# Binder mutations against Acinetobacter VirS

The target was the HTH-type transcriptional regulator VirS from Acinetobacter.

Target sequence: MQQSQALLEKLPNSTQLDERLQQAILKGLQKNQYHIANIAKQLNMSTRQLQRHLQEQNTTYQQRMQELRLLLARQYLQDPHLSLKEIALLLCYSEQSAFQRAFKLWTGLTPQQWRKENT

Starting minibinder: SPEELIEIYEESIKDMSPPKRIAKGIDLIFALEEEVDNLYAEIKEAEEEFKEGKVSKEELEKFKKEKKKEAKELKKRIDKLMKELEALQ

Predicted starting complex, target first:
């Protein structure tokens, strides 16, 4: 029992890999190095290995990155001192309007409406 | 291919309500973004082949230029699609 569990603990499982993926994306957004190839390198994986892992979980890198961006966006929107332009930059959108469009498309509300309803 | 994905999408939405068109459009956006990821993965693979001496620097730079051009064009189509879907909301 303990010997087999020790062996399993030597290999990363999907939960540990998913946590590492989230941290890698967070770090990548801070450094503007968030393309899948950059993230796969941080995880010591090929891009294809990372894509296959995500495909087995019925998701994609872009879906996971967008989910994280939206989580962060909602957290940043709670801070009244962060402008929408600053939030767009923190999330690596090319411009404020791109952030606003993506946020509304995914959540159904503009960032301004979200802020009003959640602060 | 990206062109085939777009054709299938455009045919499938002809009789759909706006909320269903938006949902299908979001699915297409994710599929097209995955194709962009694939293009960058191809560039990375070519860079590794160059480091291993399997391709020349000239071959690598031509390949990268071509794939980056394809990615840029696809990103423009994604942005256009996002604008179209926002207009339906």
């Amino acid at each position: 029992m303990q010997q087999s569990q020790a062996l399993l603990e030597k290999l990363p499982n999907s939960t540990q890999l998913d946590e590492r993926l989230q941290q890698a994306i967070l770090k990548g957004l801070q450094k503007n190095q968030y393309h899948i190839a950059n993230i796969a390198k941080q995880l010591n994986m090929s891009t294809r290995q990372l894509q296959r892992h995500l495909q087995e979980q019925n998701t994609t890198y872009q879906q996971r990155m967008q989910e994280l961006r939206l989580l962060l966006a909602r957290q940043y929107l709670q801070d009244p001192h962060l402008s929408l332009k600053e939030i767009a930059l923190l999330l690596c959108y090319s411009e404020q309007s791109a952030f606003q469009r993506a946020f509304k498309l995914w959540t159904g509300l503009t960032p301004q409406q979200w802020r009003k309803e959640n602060t | 291919s990206p062109e085939e994905l777009i054709e299938i999408y455009e045919e499938s939405i002809k009789d759909m309500s706006p909320p269903k068109r938006i949902a299908k459009g979001i699915d297409l956006i994710f599929a097209l973004e995955e194709e962009v990821d694939n293009l960058y993965a191809e560039i990375k693979e070519a860079e590794e082949e160059f480091k291993e001496g399997k391709v020349s620097k000239e071959e690598l730079e031509k390949f990268k230029k071509e794939k980056k051009k394809e990615a840029k064009e696809l990103k423009k189509r994604i942005d256009k699609l996002m604008k179209e879907l926002e207009a339906l909301q």

All structures and binding effects described here were predicted by computation, not measured in a laboratory.

## F30Q

With F30Q introduced, the binder's predicted affinity fell. F30, on the binder's second helix, had rested against target Q62, Q63 and W106. The glutamine variant could not be placed reliably, suggesting that this patch needed the ring's broad surface.

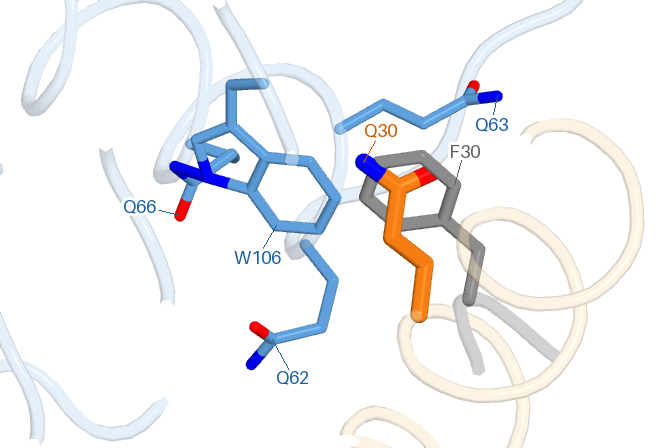
F30Q near target Q62, Q63, Q66 and W106, with the old side chain gray, the new one orange and target residues blue. These views use one predicted model apiece and draw its polar contacts as dashes; a bond that most other predictions lack is treated as absent in the text.

## F30Y

If F30Y were made instead, the models suggested, binding would be greatly improved. Tyrosine kept the packing against target Q62, Q63 and W106 and added a hydrogen bond to W106, the likely source of the gain. This variant became the current lead.

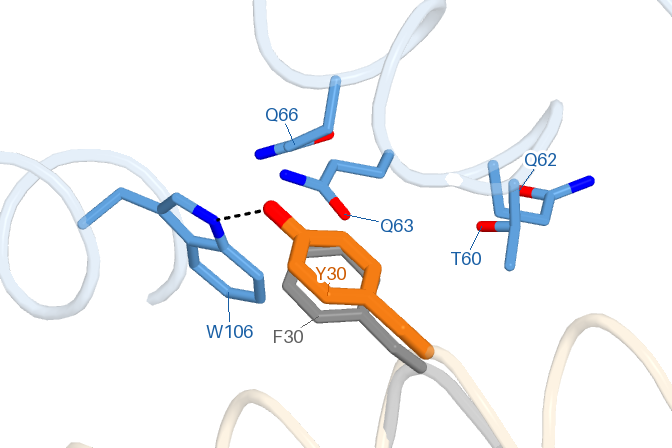
F30Y beside target Q62, Q63 and W106.

## M82E

In the case of M82E, affinity was expected to decrease sharply. M82, on the binder's third helix, had lain against target A102 and L105. No dependable binding mode emerged with glutamate, whose charge was probably costly to bury against these nonpolar residues.

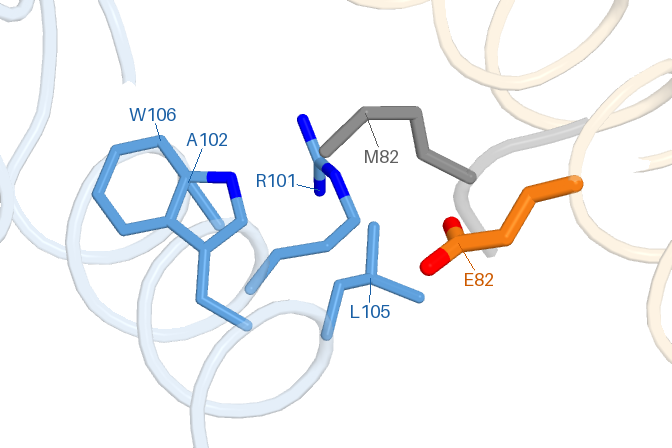
M82E near target A102, L105 and W106.

## D37E

With D37E in place, computed affinity dropped. D37, on the second helix, had touched target I36 and hydrogen-bonded to Q62. The longer glutamate bonded instead to target H35 and the I36 backbone, while binder Y40 gained contact with H35. These additions apparently did not repay the loss of the Q62 bond.

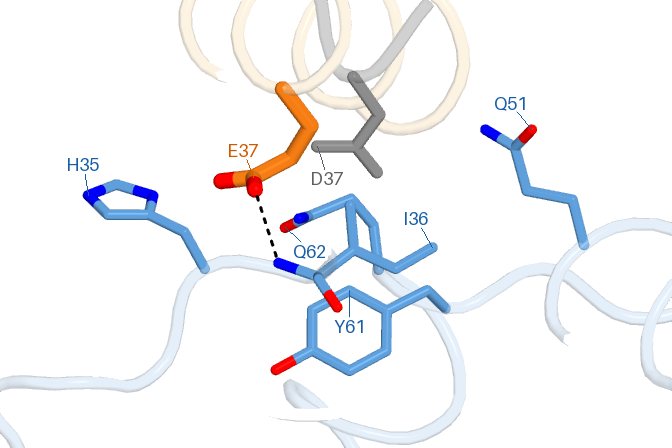
D37E among target H35, I36 and Q62.

## L85P

Were L85P made, binding would probably be severely compromised. L85, late in the third helix, had leaned on target L105, and the proline variant found no trustworthy position. Proline lacks both leucine's reach and the backbone NH that sustains a helix, so either loss could have mattered.

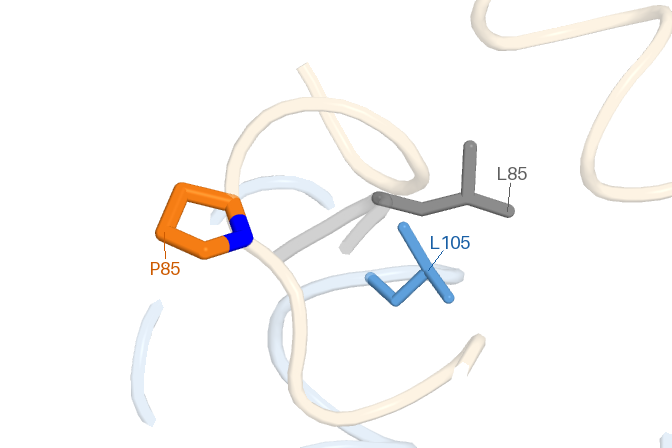
L85P, laid onto the earlier design's pose, beside target L105.

## L85A

For L85A, the prediction was a steep decrease in affinity. The modelled complex was again uncertain. Because alanine suits helices well, this result pointed to leucine's hydrophobic contact with target L105 as important in itself.

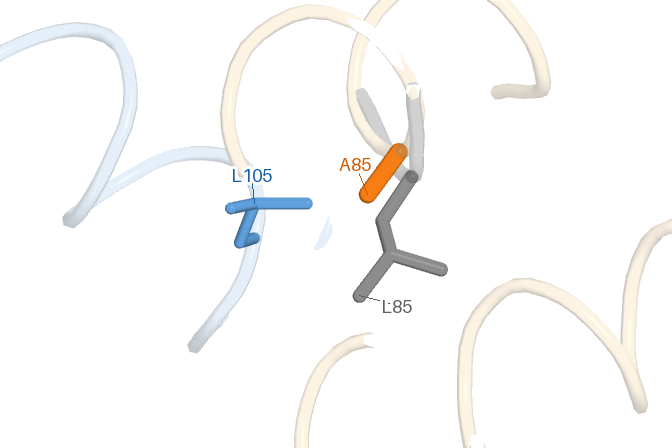
L85A opposite target L105.

## Y30L

With Y30L introduced, predicted affinity declined. Leucine still reached target Q62 but gave up Q63 and both the packing and the hydrogen bond with W106. Binder I29 also lost W106. New contacts from binder Y40 and K44 to target H35 and A37, respectively, did not appear to compensate.

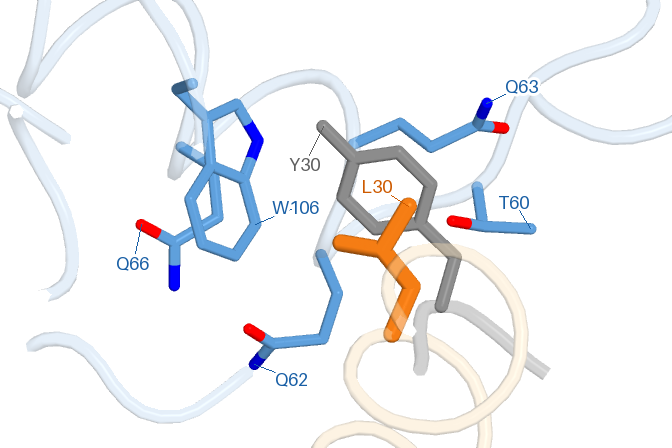
Y30L near target Q62, Q63 and W106.

## Y30W

If Y30W were made, binding would likely be badly weakened. Where tyrosine had fitted against target Q62, Q63 and W106, tryptophan yielded no convincing arrangement. Aromatic character was evidently not enough, and the double ring may have been too bulky.

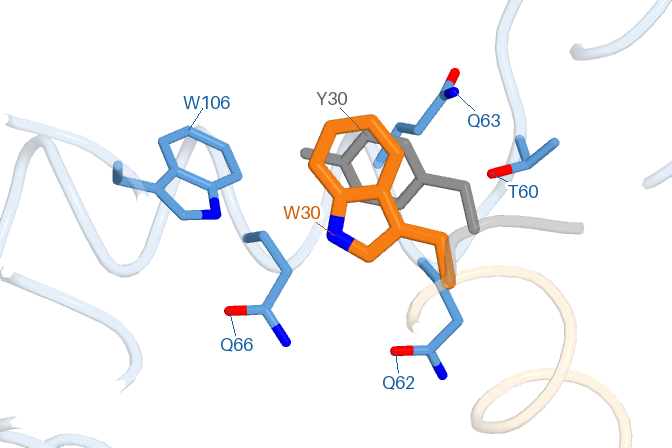
Y30W beside target Q62, Q63 and W106.

## E33I

In the event of E33I, affinity was projected to fall substantially. E33, on the second helix, had lain against target Q62, and the variant's placement was doubtful. Isoleucine branches close to the backbone and may have crowded that polar residue.

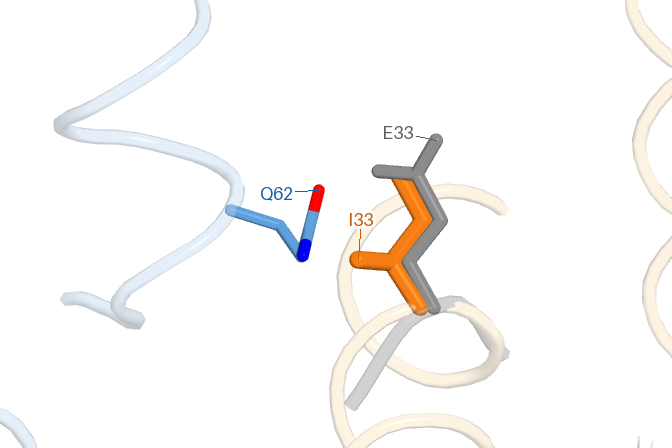
E33I, laid onto the earlier design's pose, next to target Q62.

## N38E

With N38E present, modelled affinity went down. N38, on the second helix, had hydrogen-bonded to target Q51, whereas glutamate formed a salt bridge with R48. The trade may have been poor because binder E45 already paired with that arginine.

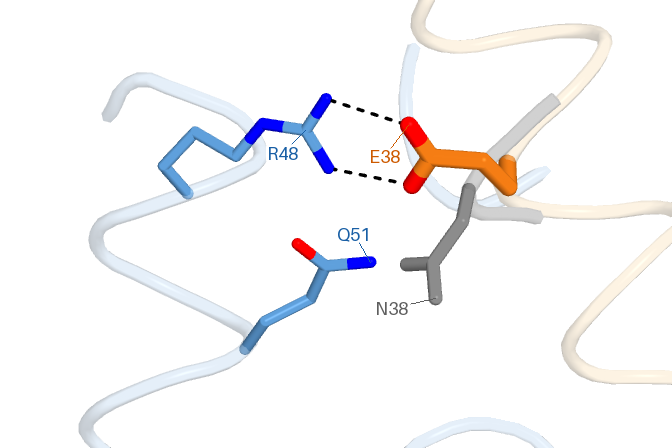
N38E near target R48 and Q51.

## K44E

Were K44E made, binding would probably be much stronger. K44, farther along the second helix, had made no lasting contact with the target. Glutamate settled against target S46 and T47 and hydrogen-bonded to both the backbone and side chain of T47, while binder A41 gained contact with R48.

T47 begins a target helix, where exposed backbone NH groups and the helix dipole tend to welcome a carboxylate, which plausibly explained the gain. This variant, carrying F30Y and K44E, became the current lead.

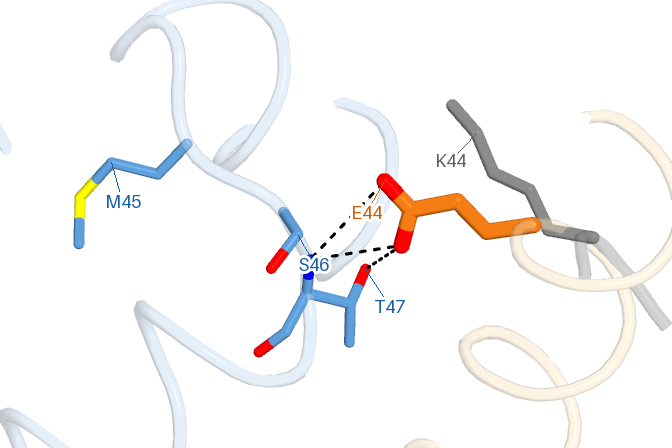
K44E beside target M45, S46 and T47.

## E45D

In the case of E45D, affinity was expected to stay about the same. The shorter acid kept this second-helix position's salt bridge with target R48. Binder N38 lost a hydrogen bond it had by then formed with R48, while binder K83 no longer sat near the like charge of target R101. These shifts may have offset each other, and the current lead kept E45.

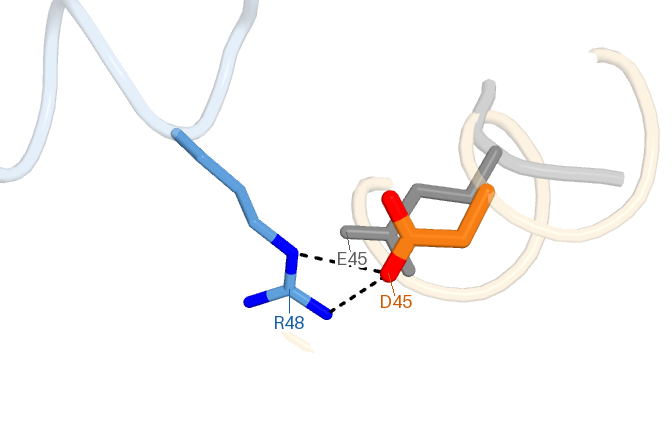
E45D facing target R48.

## E33G

With E33G introduced, predicted affinity rose. Glycine only grazed target Q62, where glutamate had packed, but binder Y30 gained contact with Q66. Together with E33I, this suggested that free space here helped the neighboring tyrosine settle, outweighing glycine's usual cost to a helix. E33G joined F30Y and K44E in the current lead.

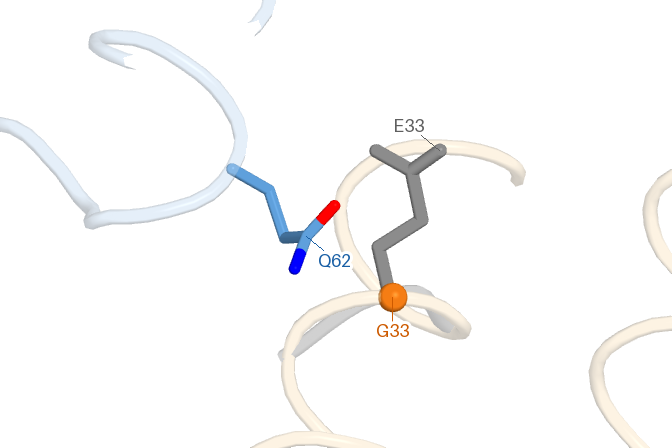
E33G next to target Q62.

## N38R

If N38R were made, binding would probably be heavily impaired. Asparagine had hydrogen-bonded to target R48 and Q51, but arginine scarcely met either, despite a new contact between binder E34 and target T60. Repulsion from R48 may have contributed. Since glutamate had also fared poorly, the site seemed to prefer a short, neutral amide.

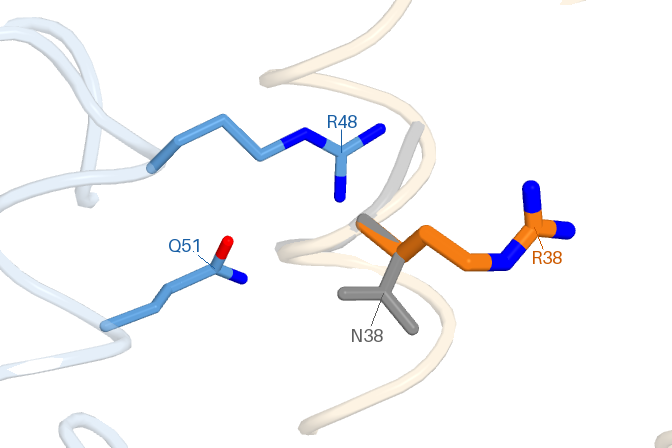
N38R near target R48 and Q51.

## M82F

For M82F, the models forecast a large decrease in affinity. In the current lead, methionine touched target R101, A102, L105 and W106, whereas phenylalanine retained only A102 and L105. Binder I26 picked up L105, but binder Q89 lost its hydrogen bond to the backbone of target K104. A rigid ring presumably could not follow this surface as flexible methionine did.

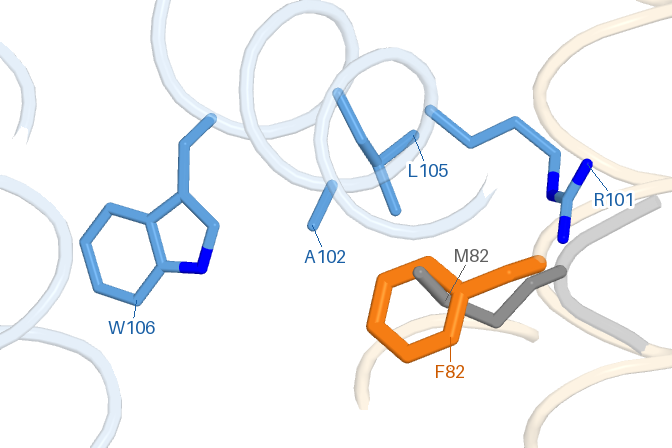
M82F among target R101, A102, L105 and W106.

## Y30Q

With Y30Q in place, computed affinity fell. Glutamine merely brushed target Q62, Q63 and Q66 and lost W106 altogether. Binder I29 and M82 also left W106, and M82 lost target R101. Binder E34 gained contacts with target T60 and Q62, including a hydrogen bond to T60, apparently too little to compensate. Tyrosine thus seemed to support the packing of both binding helices.

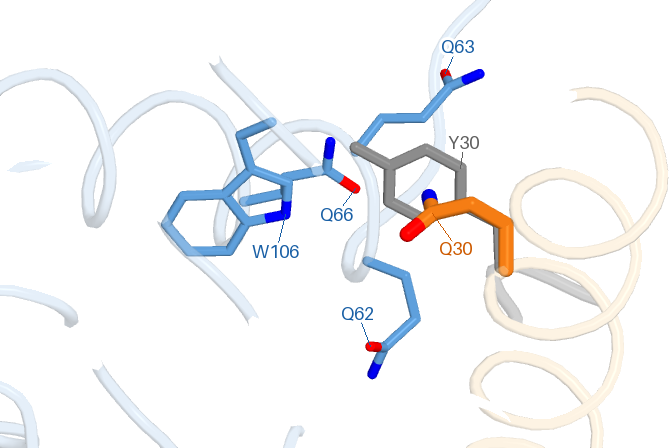
Y30Q near target Q62, Q63, Q66 and W106.

## D37K

Were D37K made, binding would likely be far weaker. Aspartate had nestled against target I36 and Q62, hydrogen-bonding to the latter, while the lysine variant had no well-defined bound position. Lysine is longer and cannot accept a hydrogen bond through its side chain. Taken with D37E, this implied a need for a short acceptor.

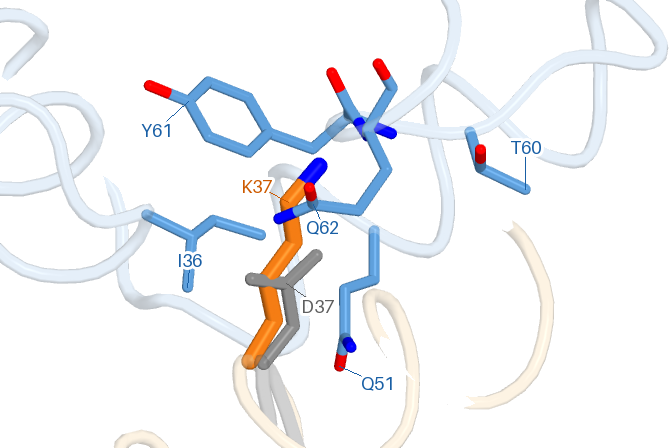
D37K, laid onto the earlier design's pose, near target I36, Q51 and Q62.

## The final design

The best design overall combined F30Y, E33G and K44E. It was predicted to bind far better than the starting minibinder, and its interface was modelled with confidence.

Final sequence: SPEELIEIYEESIKDMSPPKRIAKGIDLIYALGEEVDNLYAEIEEAEEEFKEGKVSKEELEKFKKEKKKEAKELKKRIDKLMKELEALQ

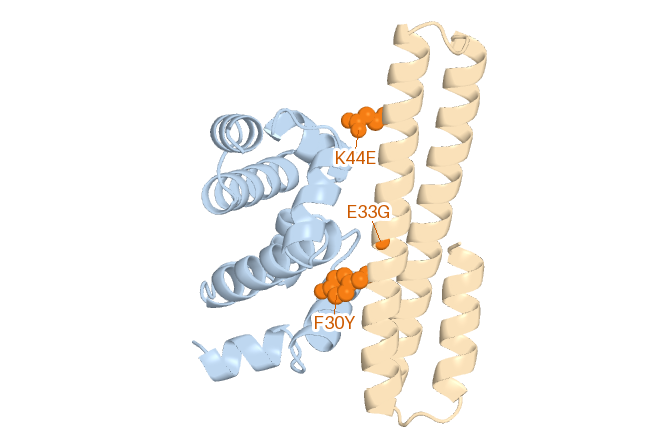
The final complex, with the target pale blue, the binder pale orange and the mutated positions as orange spheres.

## What VirS wants from a binder

The predictions favored tyrosine at binder position 30, spanning target Q62, Q63, Q66 and W106 and hydrogen-bonding to W106. Phenylalanine, leucine, glutamine and tryptophan all did less well. Glycine was preferred next to it at position 33, where branched isoleucine was best avoided.

Farther along that helix, the models favored precisely sized polar groups: aspartate at binder position 37 for target Q62, asparagine at 38 for R48 and Q51, and glutamate at 44 for T47. Either acid served at 45, opposite target R48. Longer side chains at 37 and 38 were disfavored, especially positive ones.

On the third helix, the target's patch around A102, L105 and W106 called for flexible, nonpolar methionine at binder position 82 and leucine at 85. The predictions argued against an acid or a rigid ring at 82, and against alanine or proline at 85. Binder I26, I29, Y40, A41, K83, E86 and Q89 completed the modelled interface, but their preferences went untested.